Biochemist: A tryptophan sits beside an arginine on a strand of our target, an MmcQ/YjbR family DNA-binding protein from Alloprevotella. What does this site want from a nanobody?

The target sequence is: MDIEEFRDYCLSLPGTTEKMPFTEVHRAEVRGILVFCVADRWYCLVDVDEFNHFTIKYPPEEALQLRKTYEEVRPGWHMNKRHWITVSLEGTLDDDFIRQLLRRAHATLVATLPKRERVKYEQSAE

The starting nanobody is: QWQLVESGGGLVQAGGSLRLSCTASGFTGSIALAGWYRQTAGNEREWVAFIFGEDPIPYADSVKGRFTISRDNAKNTVYLQMNSLKPEDTAVYYCATFDDDEDSEMSWGQGTPVTVSS

Here is the predicted structure of the unmutated complex.
């Protein structure tokens, strides 16, 4: 999966927007960080200049299980280690599994919204 | 919703120092991202310095070598040490933070005036 396919998939999830919160910083280390959000709340981070991993919000118990099962899955880079995982794109995980992780991350974020707001962003038959 | 409590501004002579602080009051998670923008009258807010996790994000060119950002996780507080202040540093300094546990969105403080006189 390349960065354009990854980006397009995230943006296909209900209510997803993107932003680059560090573009005003003229440093290569951070200016390429792209985040995907629902209602301005972040659920996914990726570096567009070095697209070899991504960091997603994830249910804590499922995150622990993934980290035990897959070498590609590590505690979240810079983020809360209980609620975020970093996933390598350089390993053996196929694109369908990556899409599944992204759907679960989006659903995890949507579940943090007030109940009356969730219906706007809940994934249907996908 | 938690609040940002800012302190440490004021009037200082050129060449002097100030230390700004920003505390996340009522916050129950961890701060993933925190830092300062500054604003002069009639202009957009300007990036100054942020810390991402434990690592400072590179500073604005105008403050490099003079300003240092740091954090105290036990107090949910981030600090901006401002040294060798210049009249050009006169602005209102706005703290901003990102909470990644609950709402996953940016919050802004009310602003801290800093005046640097010749």
């Amino acid at each position: 999966m390349d960065i354009e396919e990854f980006r397009d998939y995230c943006l296909s999830l209900p209510g997803t927007t993107e932003k680059m919160p560090f573009t005003e910083v003229h440093r290569a280390e951070v200016r390429g960080i792209l985040v995907f959000c629902v209602a301005d709340r972040w659920y996914c981070l990726v570096d567009v200049d070095e697209f070899n991993h991504f960091t997603i919000k994830y249910p804590p118990e499922e995150a622990l299980q993934l980290r035990k099962t897959y070498e590609e899955v590590r505690p979240g880079w810079h983020m809360n280690k209980r609620h975020w995982i970093t996933v390598s794109l350089e390993g053996t995980l196929d694109d369908d599994f990556i899409r599944q992780l992204l759907r679960r991350a989006h659903a995890t974020l949507v579940a943090t919204l007030p109940k009356r707001e969730r219906v706007k962003y809940e994934q249907s038959a996908e | 919703q938690w609040q940002l409590v800012e302190s440490g501004g004021g009037l200082v002579q050129a060449g002097g120092s100030l230390r700004l602080s920003c505390t996340a009051s009522g916050f129950t998670g961890s701060i993933a991202l925190a830092g300062w923008y500054r604003q002069t009258a009639g202009n957009e807010r300007e990036w100054v310095a942020f810390i991402f996790g434990e690592d400072p994000i590179p500073y604005a060119d105008s403050v490099k070598g003079r300003f240092t950002i740091s954090r105290d996780n036990a107090k949910n507080t981030v600090y901006l040490q401002m040294n060798s202040l210049k009249p050009e540093d006169t602005a209102v300094y706005y703290c901003a933070t990102f909470d990644d546990d609950e709402d996953s969105e940016m919050s802004w403080g009310q602003g801290t005036p800093v005046t640097v006189s010749s």

Structural biologist: Every structure and binding effect I describe is a model's prediction, not an experimental measurement. Numbering runs sequentially along each chain, without an antibody scheme. Each variant is compared with the parent sequence, meaning the best design so far.

Biochemist: Take glutamate 105 to lysine, in the nanobody's CDR3. The glutamate forms a salt bridge with target Arg41. Is predicted binding better, worse or the same?

Structural biologist: Far better, and this becomes the parent sequence. Lys105 lies against Arg41, while a few contacts elsewhere disappear. Trading a salt bridge for a like charge would normally hurt, so the contacts don't explain the gain.

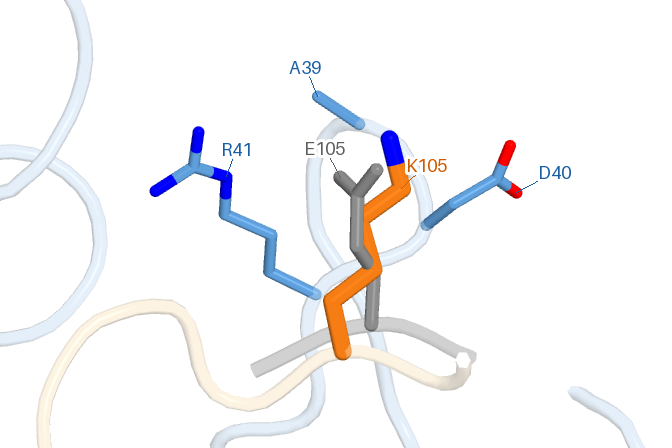
Glutamate 105 (old side chain, gray) to lysine (new, orange), with target Ala39, Asp40 and Arg41 in blue. Dashes in these pictures mark polar contacts in a single prediction; the discussion ignores those that don't recur across predictions.

Biochemist: Proline 56 to isoleucine changes a CDR2 residue with no consistent target contact. Is it true, as my colleague thinks, that modelled binding weakens?

Structural biologist: No, it is predicted to strengthen, and the replacement carries forward. Ile56 nestles against target Glu29, Val30, Trp77 and His78. Its hydrophobic side chain probably fills space between two target loops.

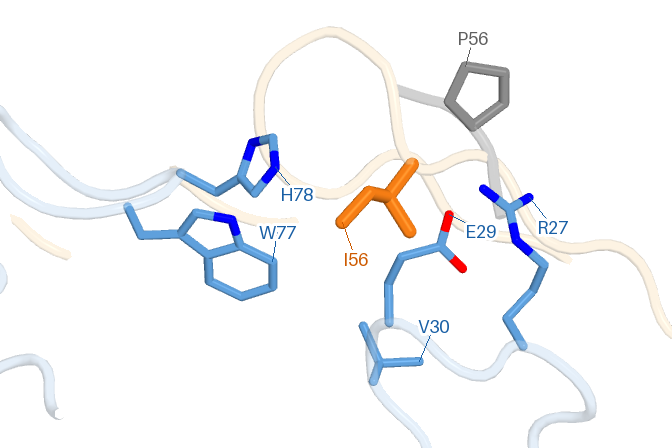
Proline 56 to isoleucine, with target Arg27, Glu29, Val30, Trp77 and His78.

Biochemist: In CDR3, Ser104 hydrogen-bonds to target Lys57 and pairs backbones with target Trp42. Serine 104 to leucine: keep or toss?

Structural biologist: Toss; predicted binding is far worse. Leucine retains the backbone pairing and presses against target Arg41 and Lys57, but loses the bond to the lysine. A small polar residue seems to fit better beside those charges.

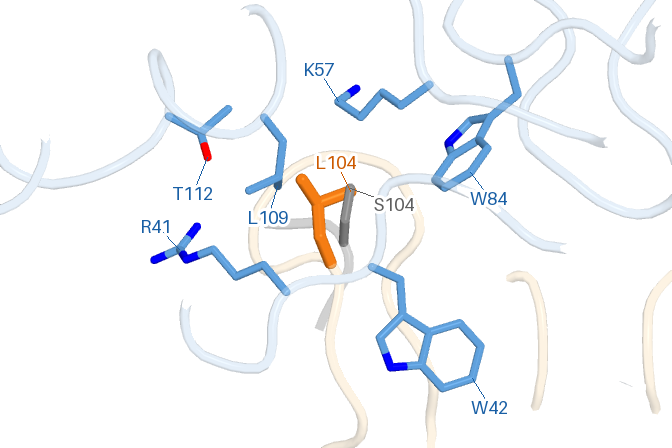
Serine 104 to leucine, with target residues including Arg41, Trp42 and Lys57.

Biochemist: Consider proline 58 to tyrosine, in CDR2, where the proline rests on target Val25 and Arg27. Does it raise, lower or preserve computed binding?

Structural biologist: It lowers it, so proline stays. Tyrosine touches the same residues, and the contacts offer no clear cause. Proline's rigidity may help hold the local shape.

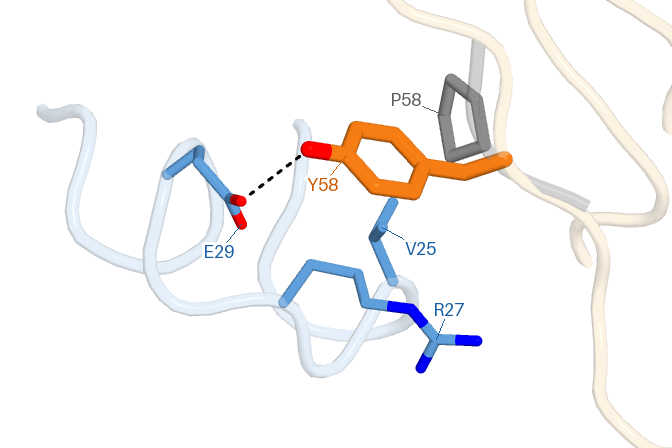
Proline 58 to tyrosine, with target Val25, Arg27 and Glu29.

Biochemist: Gly53 in CDR2 only grazes target His78. Would glycine 53 to threonine be expected to mature affinity?

Structural biologist: No, it erodes predicted affinity. Threonine reaches His78, but the nanobody's neighbouring Phe52 trades target Trp77 and His78 for Phe22 and Val25. The added bulk probably displaces that ring.

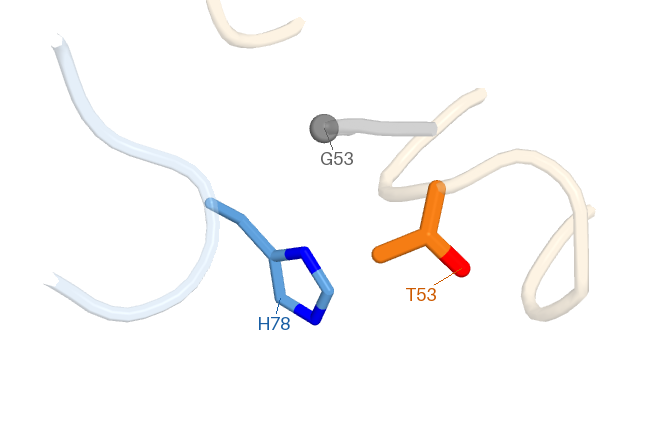
Glycine 53 to threonine, with target His78.

Biochemist: Phe98 in CDR3 lies against target Trp42 and Met79. Is phenylalanine 98 to valine better, worse or the same for modelled binding?

Structural biologist: Far worse. Valine still meets Trp42 but loses Met79. It is apparently too short to span both hydrophobic side chains.

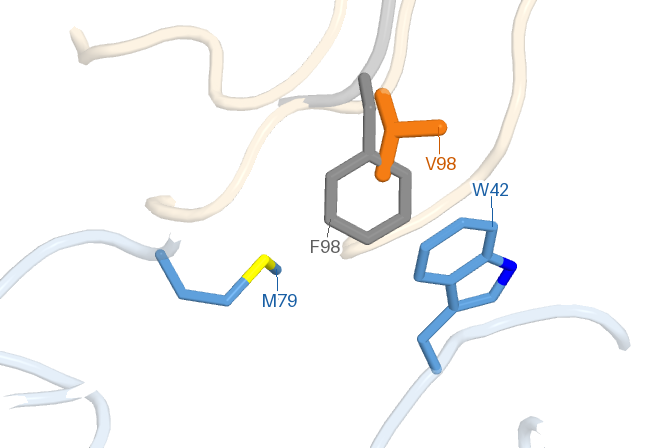
Phenylalanine 98 to valine, with target Trp42 and Met79.

Biochemist: Asp55 in CDR2 just brushes target Arg27 and His78. My colleague expects aspartate 55 to serine to weaken binding. Does it?

Structural biologist: No, predicted binding is comparable, and the parent sequence stands. Serine only skims His78, so probably neither residue contributes much in this setting.

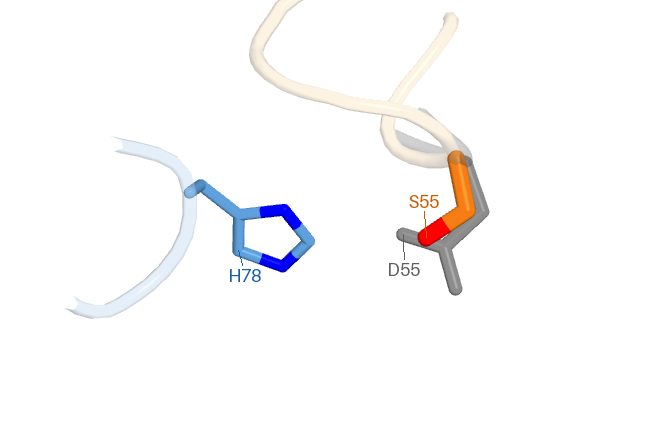
Aspartate 55 to serine, with target His78.

Biochemist: Serine 104 to valine replaces the serine bonded to target Lys57 and the Trp42 backbone. Keep or toss?

Structural biologist: Toss; computed binding is much worse. The variant has no reliable predicted placement, so I can't describe its contacts. Like leucine, valine lacks the hydroxyl and adds bulk, and either could matter.

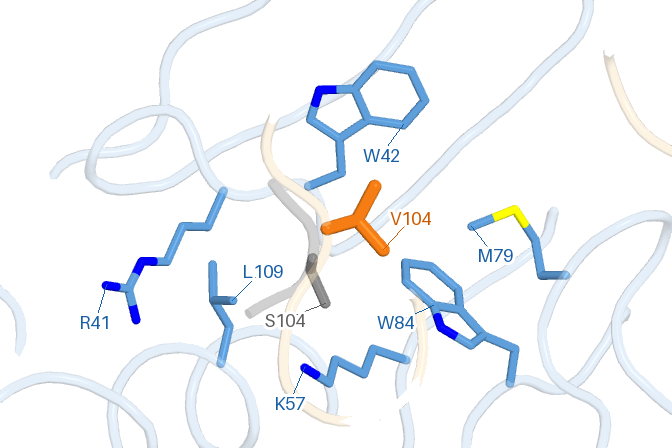
Serine 104 to valine, with target residues including Arg41, Trp42 and Lys57.

Biochemist: Consider phenylalanine 52 to tyrosine. This CDR2 ring touches target Val30, Trp77, His78 and Met79. Is expected binding raised, lowered or preserved?

Structural biologist: Roughly preserved, and phenylalanine stays. Tyrosine keeps Val30 and His78 while losing the other two. An aromatic ring reaching that pair may be enough.

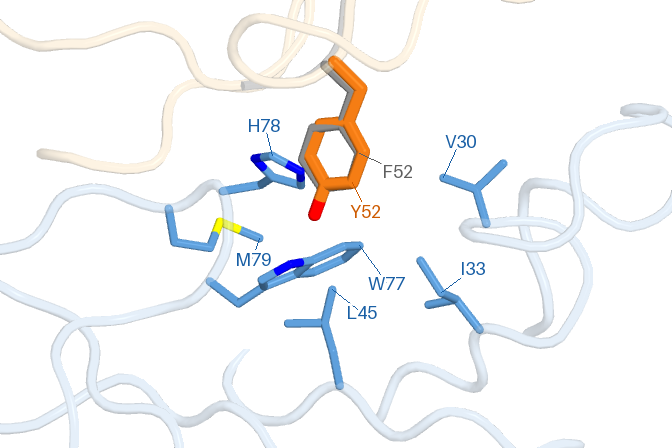
Phenylalanine 52 to tyrosine, with target residues including Val30, Trp77, His78 and Met79.

Biochemist: Ser30 in CDR1 hydrogen-bonds to target Asn80. Would serine 30 to asparagine count as affinity-maturing?

Structural biologist: No, predicted affinity falls. Asparagine makes only glancing contact with Asn80. Although polar, it is probably the wrong length to reproduce the bond.

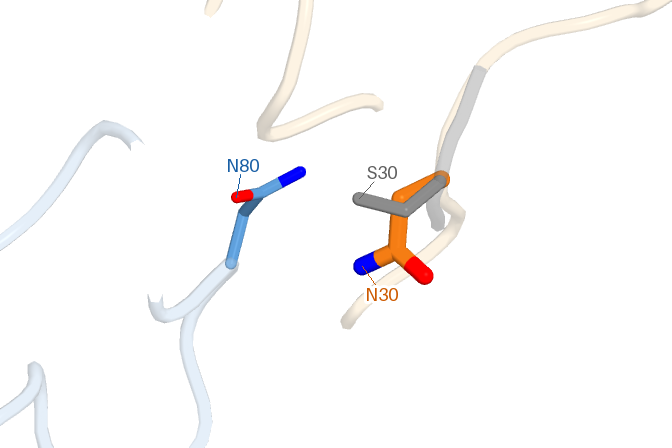
Serine 30 to asparagine, with target Asn80.

Biochemist: Asp101 in CDR3 hydrogen-bonds to target His83. Does aspartate 101 to threonine leave computed binding better, worse or the same?

Structural biologist: Better, and it joins Lys105 and Ile56 in the parent sequence. Threonine gives up that bond and fits against target Asn80 and His83. The nanobody's framework Trp47 also gains a backbone hydrogen bond to target Glu24, and its Ile56 reaches target Arg27. The benefit may come from closer seating overall.

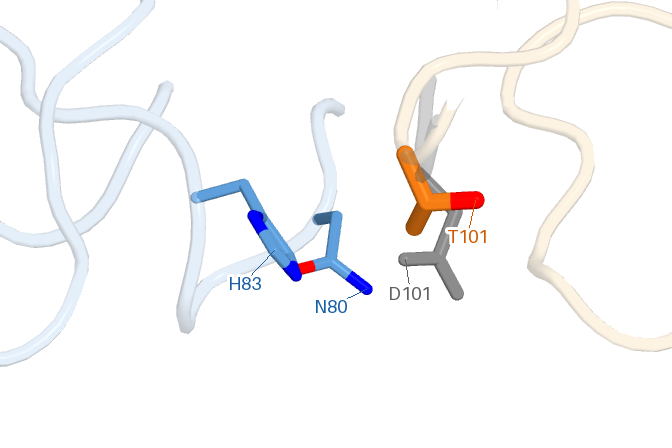
Aspartate 101 to threonine, with target Asn80 and His83.

Biochemist: Asp103 in CDR3 lies against target Arg41 and forms a salt bridge with it. Does aspartate 103 to tyrosine weaken modelled binding, as my colleague thinks?

Structural biologist: Yes, the predicted loss is large. Tyrosine hardly meets Arg41, and hydrogen bonds to target Glu24, Lys57 and His78 vanish elsewhere. Losing the negative charge is the likely cause.

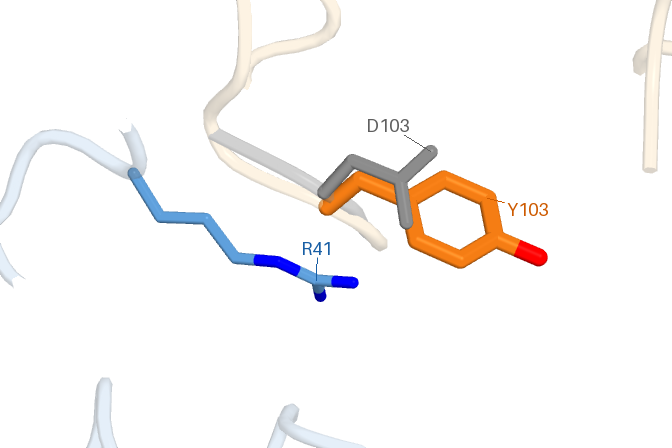
Aspartate 103 to tyrosine, with target Arg41.

Biochemist: Asp100 in CDR3 sits against target Met79, Asn80 and Trp84, hydrogen-bonding to the last two. Aspartate 100 to threonine: keep or toss?

Structural biologist: Toss; predicted binding drops sharply. Threonine keeps both bonds but no longer fits closely against Trp84, and contacts with target Glu24, Arg27 and Lys57 are lost elsewhere. Aspartate's shape or charge may help position the whole loop.

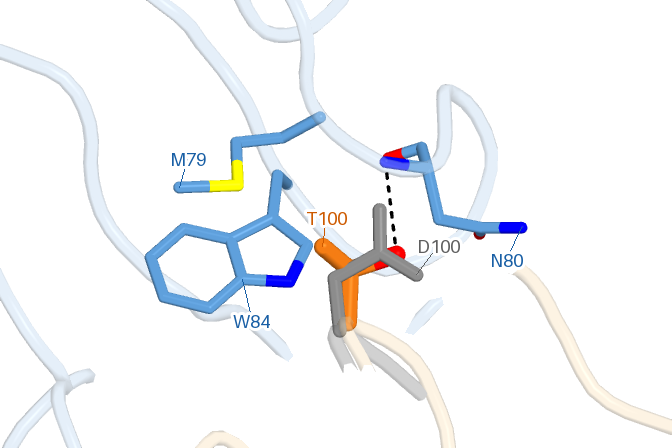
Aspartate 100 to threonine, with target Met79, Asn80 and Trp84.

Biochemist: Consider phenylalanine 98 to lysine, replacing the ring against target Trp42 and Met79. Does it raise, lower or preserve computed binding?

Structural biologist: It lowers it greatly. No trustworthy arrangement of the complex emerges, so I can only infer that a charged, flexible chain is a poor substitute for a ring on this hydrophobic patch.

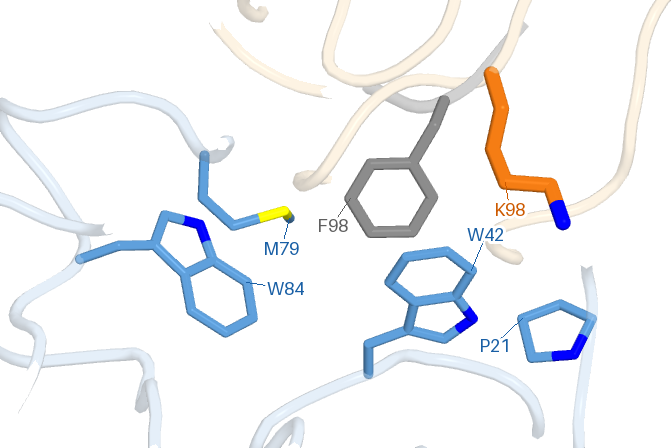
Phenylalanine 98 to lysine, with target Pro21, Trp42, Met79 and Trp84.

Biochemist: Would phenylalanine 52 to isoleucine mature affinity? The ring contacts target Val30, Trp77, His78 and Met79.

Structural biologist: No, modelled affinity declines. Isoleucine touches target Phe22 and Val30 but leaves the loop carrying His78. Since tyrosine keeps His78 and is tolerated, an aromatic contact there seems to matter.

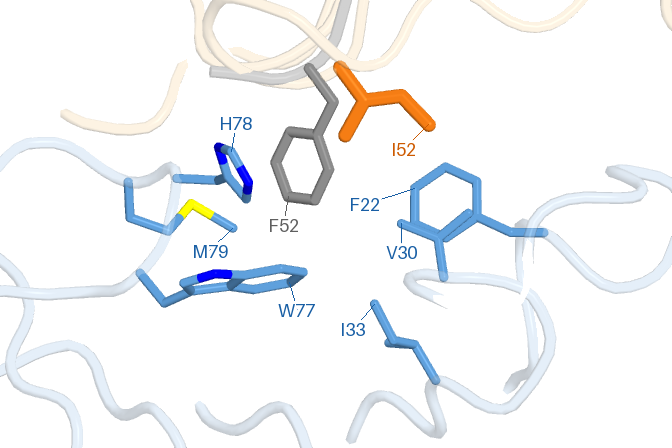
Phenylalanine 52 to isoleucine, with target residues including Phe22, Val30 and His78.

Biochemist: Aspartate 103 to phenylalanine replaces the salt-bridge partner of target Arg41. Is predicted binding better, worse or the same?

Structural biologist: Far worse. The ring scarcely contacts Arg41, and packing shifts elsewhere. As with tyrosine, aromatic bulk apparently cannot stand in for the charge pair.

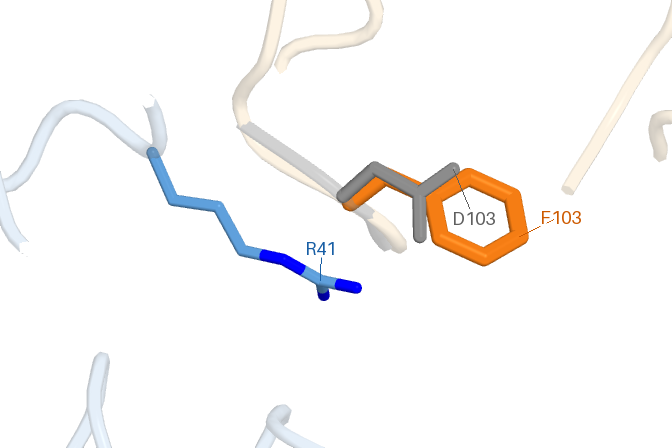
Aspartate 103 to phenylalanine, with target Arg41.

Biochemist: Serine 30 to alanine changes the residue hydrogen-bonded to target Asn80. Do the predictions support my colleague, who expects weaker binding?

Structural biologist: Yes, predicted binding is far weaker. Alanine only brushes Asn80, and bonds to target Glu24 and His78 also go. Together with asparagine, this suggests a need for a hydroxyl on a short side chain.

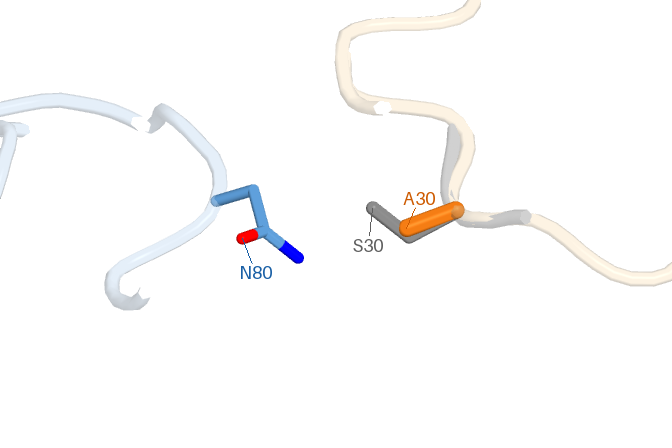
Serine 30 to alanine, with target Asn80.

Biochemist: Which design comes out best overall?

Structural biologist: The one combining glutamate 105 to lysine, proline 56 to isoleucine and aspartate 101 to threonine. It is predicted to bind far better than the start, with a confidently modelled interface.

Its sequence is: QWQLVESGGGLVQAGGSLRLSCTASGFTGSIALAGWYRQTAGNEREWVAFIFGEDIIPYADSVKGRFTISRDNAKNTVYLQMNSLKPEDTAVYYCATFDDTEDSKMSWGQGTPVTVSS

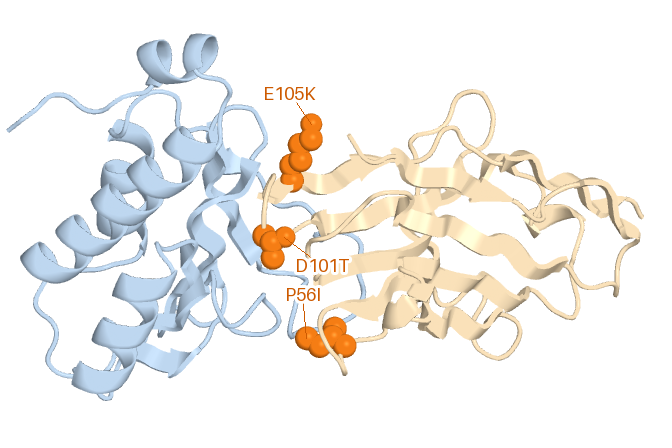
The final complex, with the target pale blue, the nanobody pale orange and the side chains that differ from the start as orange spheres.

Biochemist: So what does this target want from a binder?

Structural biologist: The predictions favor hydrophobic packing supported by closely fitted polar residues. The binder's Phe98 spans target Trp42 and Met79, its Ile56 bridges the loops carrying target Val30 and Trp77, and phenylalanine or tyrosine at 52 meets target His78.

Around those, they favor Ser30, Asp100 and Thr101 against target Asn80, a negative Asp103 for target Arg41, and a small polar Ser104 for target Lys57 and the Trp42 backbone. They also prefer lysine to glutamate at binder position 105 and proline to tyrosine at 58, for unclear reasons, while 55 tolerates serine.

They argue against adding bulk at the binder's Gly53, removing its rings at 52 and 98, or putting hydrophobic side chains at 30, 103 and 104. Even polar substitutes, asparagine at 30 and threonine at 100, are predicted to cost affinity.